# Designing a minibinder against a Gfo/Idh/MocA family protein

The target was a bacterial Gfo/Idh/MocA family protein.

Target sequence: MEKIKVGIIGTGFIGPTHIEAIRRLGFVEVYALAGSSQDLAEEKAAKLGIQNAYGDYREMLKNKEIQVVHNCTPNHLHFEINRDIILAGKLPLMKD

Starting binder: QDERREFFDRFEASLHANITELIEELAKETKDPDDIERIIKSYFRAAYRVVKEFNIDIPDFSRRMLRRFRSSGGPDSEFLAAVLEELQ

Folding the sequences together gives this model.
Amino acid sequence: MEKIKVGIIGTGFIGPTHIEAIRRLGFVEVYALAGSSQDLAEEKAAKLGIQNAYGDYREMLKNKEIQVVHNCTPNHLHFEINRDIILAGKLPLMKD
Amino acid sequence: QDERREFFDRFEASLHANITELIEELAKETKDPDDIERIIKSYFRAAYRVVKEFNIDIPDFSRRMLRRFRSSGGPDSEFLAAVLEELQ
Repeated sequence: MEKIKVGIIGTGFIGPTHIEAIRRLGFVEVYALAGSSQDLAEEKAAKLGIQNAYGDYREMLKNKEIQVVHNCTPNHLHFEINRDIILAGKLPLMKD
Repeated sequence: QDERREFFDRFEASLHANITELIEELAKETKDPDDIERIIKSYFRAAYRVVKEFNIDIPDFSRRMLRRFRSSGGPDSEFLAAVLEELQ
């Protein structure tokens, strides 16, 4: 069984503890990270060991390898971004 | 195995919470029930794709989600159940 590839939107809320908790599950891969800037997303992804970085979450949503998107943005952006995730054929998950 | 089961419980609860929130927000933007139903169907289709990748039995997943919708007692619970049953 291939691991489920997860994309994360929102660089400000994500740290090593969050990534470790996700990876501990064993059947989920933190595959991509999207932020508001390509440079900052690349820097954060490198520190967290995440393979792919996007400066625009809409570009991340074009990646067909990603099935699940963890929406870690401020509440006022949740509806708009979750709707975009769904219309891209992916499943949004909120912070637990 | 308890951690895996607990993860899937949280995953399924998250699906329910997400779709409930999306319905609430959609109702503020449109009064067209066809638009709301279309987005909800897209959501469930995406959920089925993920469930399949988890190697979870689709009928079992569907029964668990129907139970969640109906036990919640919310105003959308029967609508969500009906839409999910149509996608079987």

All structures here were predicted, and every binding outcome was computed from them rather than measured.

## Step 1: N18Q and Y43A

With the starting design as the reference, N18Q and Y43A left predicted affinity about the same. Q18 kept the hydrogen bond to the backbone of target P92 and added contact with target M94. A43 lost the tyrosine's contacts with target L91 and P92. Neither change was kept.

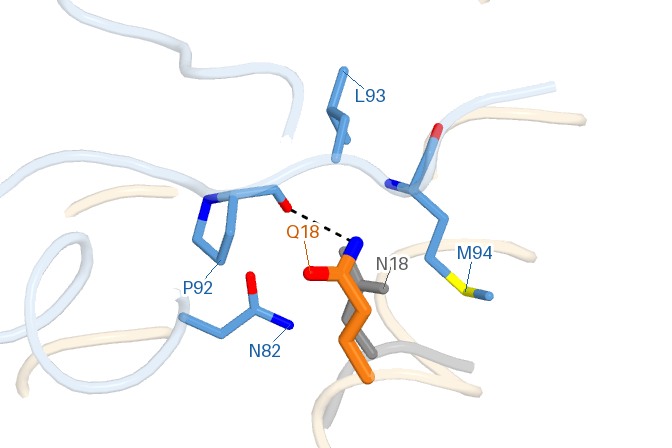
N18Q near target P92 and M94, with the old side chain gray, the new one orange and target residues blue. Dashes in these pictures mark polar contacts in a single prediction; a bond that most other predictions lack is treated as absent in the text.

## Step 2: S14F and I39L

S14F and I39L strongly favored predicted binding. Where serine had only grazed the target, F14 met target F27, while L39 reached beyond target R83 to I86 and L87. The binder shifted, bringing its F11 against target I4 and F27. Broader hydrophobic contact probably helped, and the pair became the new reference.

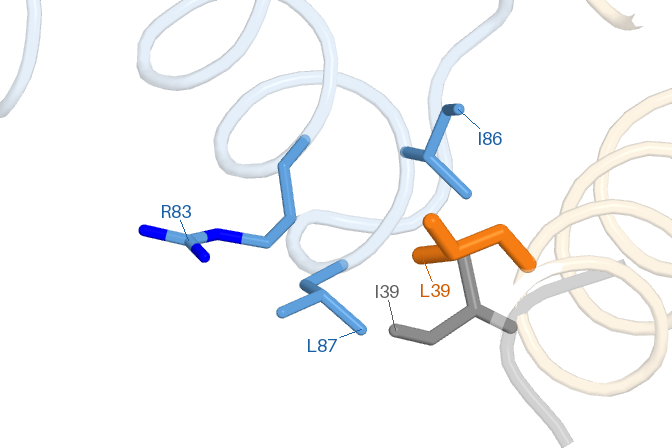
I39L beside target R83, I86 and L87.

## Step 3: R10D, F11W and A46Y

The verdict on R10D, F11W and A46Y was much poorer predicted binding. No reliable complex emerged, so the cause was uncertain. Binder F11 and A46 had both rested against target L91, where larger rings may not have fitted. The reference stood.

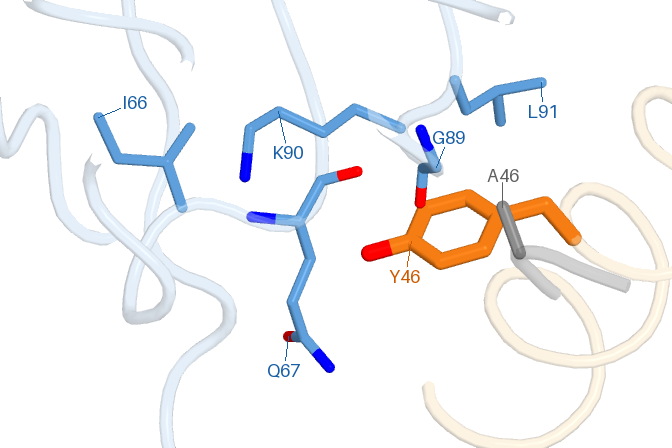
A46Y near target G89, K90 and L91.

## Step 4: R4K and V50I

When R4K and V50I were introduced, the modelled complex was about as tight as before. K4 touched target M1 as arginine had. I50 added contact with target L91, but binder F11 lost its own, perhaps an even exchange. Both changes were dropped.

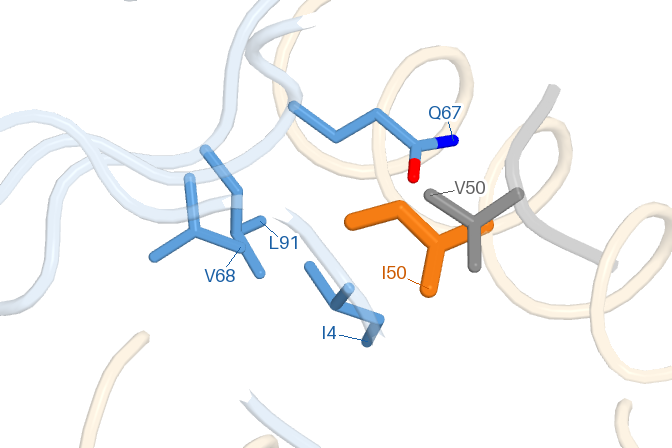
V50I among target I4, Q67, V68 and L91.

## Step 5: L15F and A47R

Predicted binding after L15F and A47R was far worse than the reference's. Both larger side chains touched target L91, and F15 also reached target P92 and L93. However, the binder moved, and its F11 left target I4 and F27. The added bulk may have displaced it, and neither change was kept.

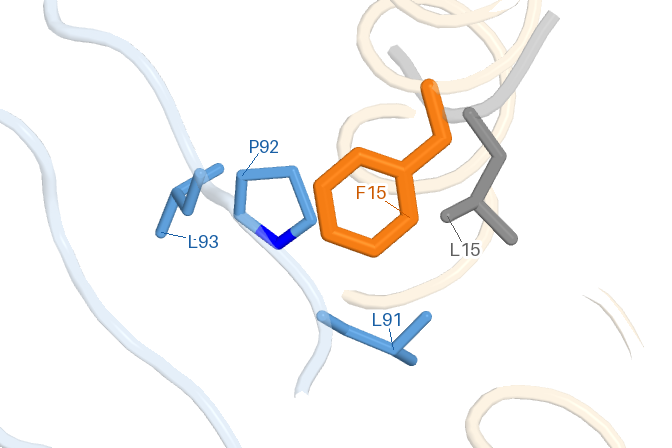
L15F near target L91, P92 and L93, with the old binder laid onto the new pose.

## Step 6: E21W, A46E and V50S

With E21W, A46E and V50S, the model suggested much weaker binding and could not place the binder reliably. A charge beside target L91 at binder position 46, or lost hydrophobic contact with target I4 at position 50, could have been responsible, as could the bulky tryptophan. The reference stood.

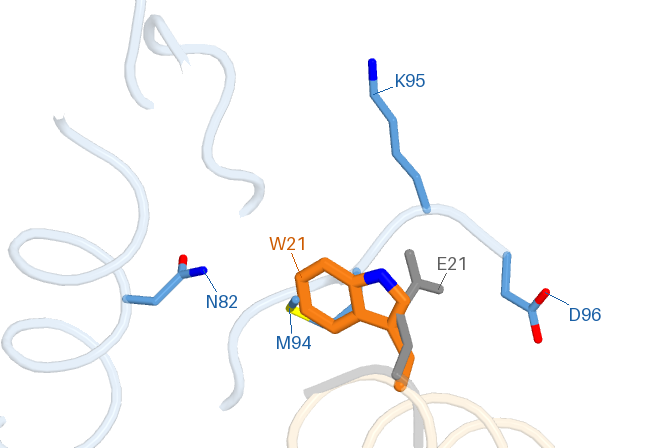
E21W near target M94, K95 and D96, with the variant laid onto the earlier design's pose.

## Step 7: F14L, E21K and R49Q

Against the reference, F14L, E21K and R49Q sharply lowered predicted affinity. L14 and binder F11 both lost target F27, and Q49 lacked arginine's hydrogen bond to the backbone of target G89. K21 removed a like-charge pairing with target D96, apparently too little compensation. All were discarded.

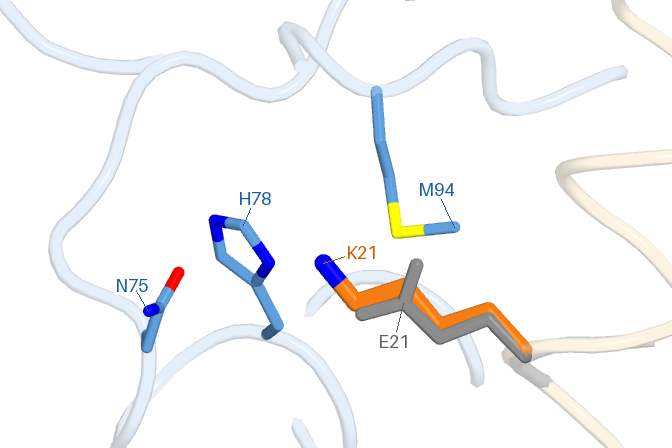
E21K near target N75, H78 and M94, with the old binder laid onto the new pose.

## Step 8: Y43L and V50I

Y43L and V50I had a neutral influence on predicted binding. L43 traded target P92 for I86, and I50 again reached target L91 as binder F11 lost it. Hydrophobic contact seemed merely redistributed, and the reference stayed.

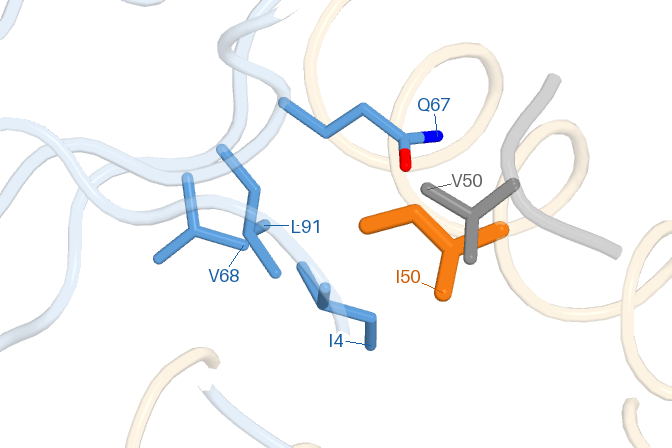
V50I beside target I4, Q67, V68 and L91.

## Step 9: E21L and F54H

The result of E21L and F54H was greatly improved predicted binding. L21 still lay against target M94, but without a negative charge near target D96. H54 gave up contact with target I4, touched target M1 and hydrogen-bonded to the backbone of target E2, which a phenylalanine side chain cannot do. Either could explain the gain, and both entered the reference.

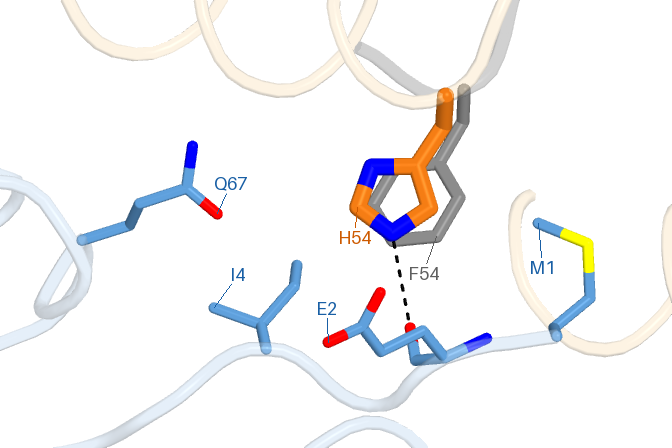
F54H near target M1, E2, I4 and Q67.

## Step 10: E25F and V50I

Once E25F and V50I were introduced, predicted binding was essentially no different. F25 spread from target M94 to H78, F79 and N82, and I50 added target L91, which binder L15 lost. The contacts did not explain why the wider coverage brought nothing. Neither change was kept.

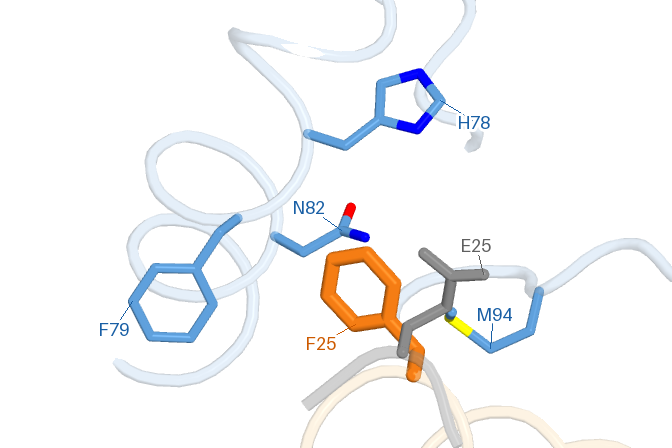
E25F among target H78, F79, N82 and M94.

## Step 11: Q1S, S42R and V50I

After Q1S, S42R and V50I, predicted binding was better than the reference's. Binder position 1 had no lasting target contact either way. Serine 42 had only brushed target I86, whereas the long arginine lay against both I86 and L87. I50 again reached target L91. Its earlier neutral showings pointed toward R42, though no variant isolated that change. All three were carried forward.

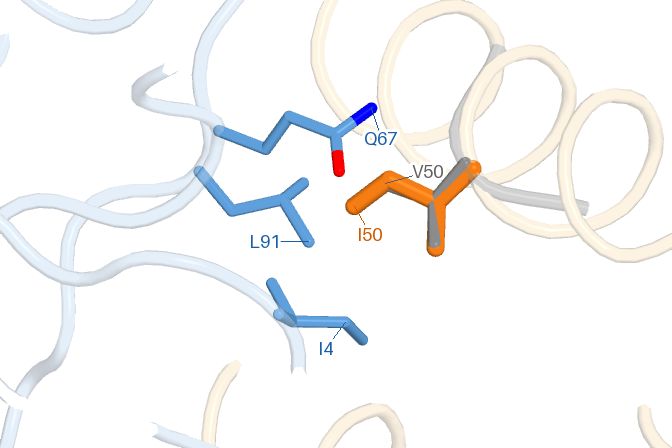
V50I against target I4, Q67 and L91.

## Step 12: F8T, F14Y and A46Q

With F8T, F14Y and A46Q, the binder appeared to bind less tightly in the model. T8 lost target M1, and the more polar Y14 lost target L25. Q46 hydrogen-bonded to the backbone of target G89, but binder R49 stopped doing so. New polar contacts apparently did not repay the losses, and the reference stood.

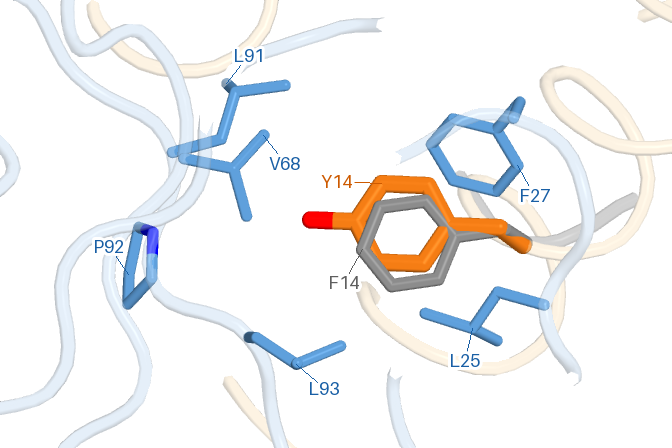
F14Y near target L25, F27 and L93.

## Step 13: Y43A and E53S

Y43A and E53S kept predicted affinity near the reference level. A43 lost the ring's contact with target L91 and P92, and S53 lost the hydrogen bond to target Q67. Neither interaction seemed essential, but the changes were not kept.

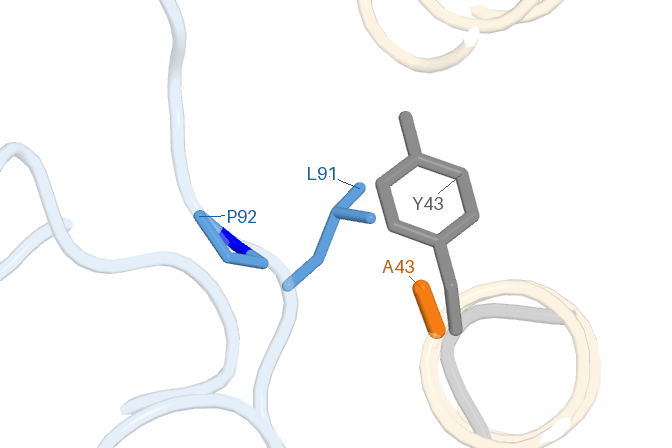
Y43A beside target L91 and P92.

## Step 14: F14D and N18I

F14D and N18I strongly disfavored predicted binding. D14 abandoned the hydrophobic patch of target L25 and F27, a poor setting for a carboxylate. I18 could not make asparagine's hydrogen bonds to the backbone of target P92 and M94. The binder shifted, and the pair was discarded.

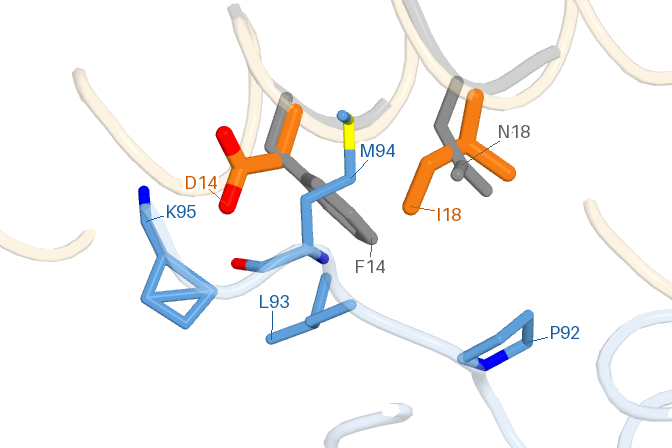
N18I and F14D near target P92, L93, M94 and K95, with the old binder laid onto the new pose.

## Step 15: R42E, Y43N and A47L

For R42E, Y43N and A47L, the outcome was poorer predicted binding. E42 lost arginine's hold on target I86 and L87, while N43 and L47 only skimmed the target. Since alanine had been tolerated at binder position 43, losing that ring alone was an unlikely explanation. The reference stayed.

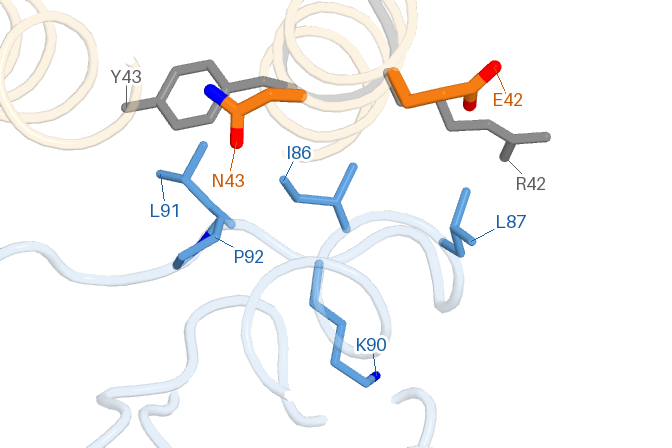
Y43N and R42E near target I86, L87, K90, L91 and P92.

## Step 16: R10E, L26V and A46Y

When R10E, L26V and A46Y were introduced, the complex was predicted to be far weaker, with no dependable arrangement. Binder L26 had touched target F79. As in step 3, an acid at binder position 10 accompanied tyrosine at 46, so their effects could not be separated. None was kept.

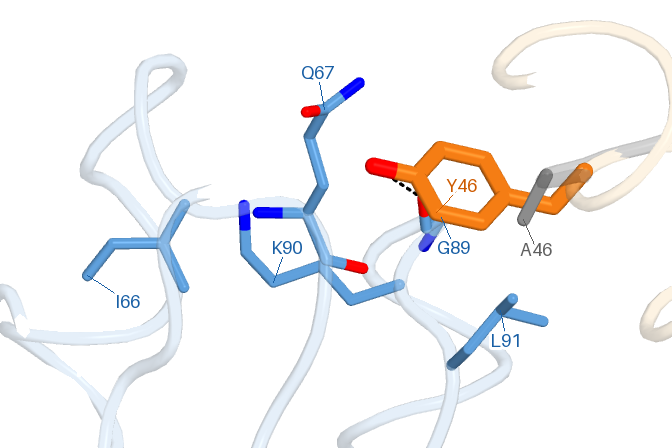
A46Y beside target Q67, G89, K90 and L91.

## Step 17: F11H, E25K and Y43F

Predicted binding after F11H, E25K and Y43F fell far below the reference's, and the binder's placement was uncertain. Histidine probably suited target I4, F27 and L91 less well than phenylalanine. Binder E25 had also hydrogen-bonded to target H78 and N82, so its charge reversal was another suspect. The reference stood.

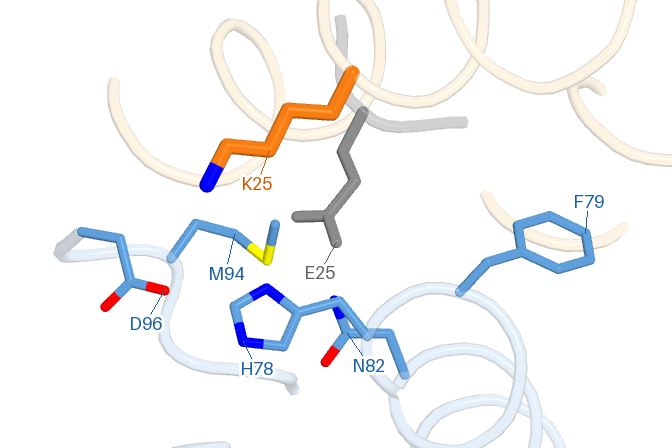
E25K near target H78, N82 and M94, with the variant laid onto the earlier design's pose.

## Step 18: F7I and A46P

With F7I and A46P, the modelled binder appeared to hold the target much less tightly. I7 kept target M1 and F27 but lost K3 and I4. P46 retained alanine's contacts, yet proline lacks a backbone NH and may have strained the binder's second helix. Both were discarded.

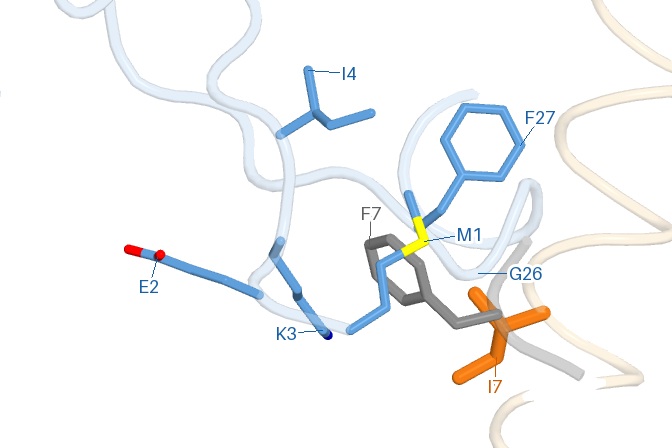
F7I near target M1, K3, I4 and F27.

## Step 19: F8L and L21V

Relative to the reference, F8L and L21V left predicted affinity about level. L8 lost target M1, suggesting that this contact was dispensable, and V21 still touched target M94. Neither change was kept.

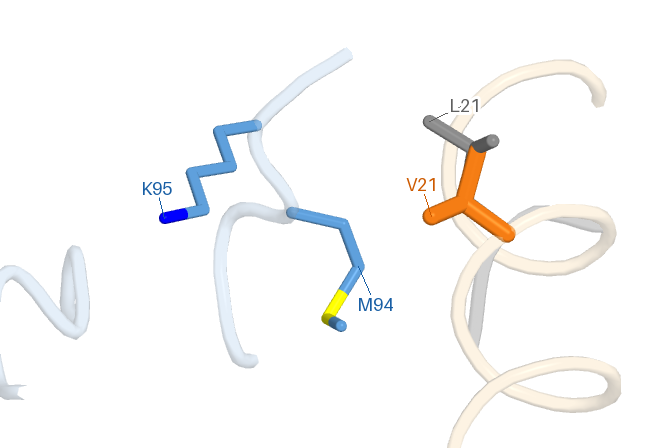
L21V beside target M94 and K95.

## What this target wants from a binder

The best design came from step 11 and carried Q1S, S14F, E21L, I39L, S42R, V50I and F54H. It had a confidently modelled interface and far better predicted binding than the start.

Final binder: SDERREFFDRFEAFLHANITLLIEELAKETKDPDDIERLIKRYFRAAYRIVKEHNIDIPDFSRRMLRRFRSSGGPDSEFLAAVLEELQ

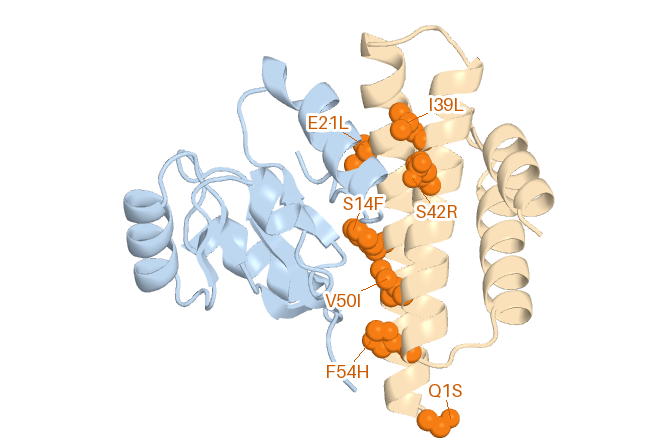
The final complex, with the target pale blue, the binder pale orange and side chains that differ from the start as orange spheres.

Because changes came in groups, the preferences at single positions were inferences. On the binder's first helix, the predictions favored phenylalanines at 7, 11 and 14, covering target I4, L25, F27, L91 and L93. They also favored N18 for bonding to the target backbone, and an aliphatic residue at 21 against target M94.

On the second helix, they favored L39 and R42 over target I86 and L87, a small alanine at 46, and valine or isoleucine at 50. R49 and H54 supplied hydrogen bonds to the backbone of target G89 and E2. Binder positions 8, 43 and 53 tolerated smaller side chains.

The predictions argued against replacing the phenylalanines at binder positions 7, 11 and 14, adding bulk at 15, 46 or 47 beside target L91, and putting proline at 46. Acids at 10, 21 and 42 also looked unfavorable. Extra contacts alone did not reliably improve predicted binding, particularly when binder F11 lost its place against target I4 and F27.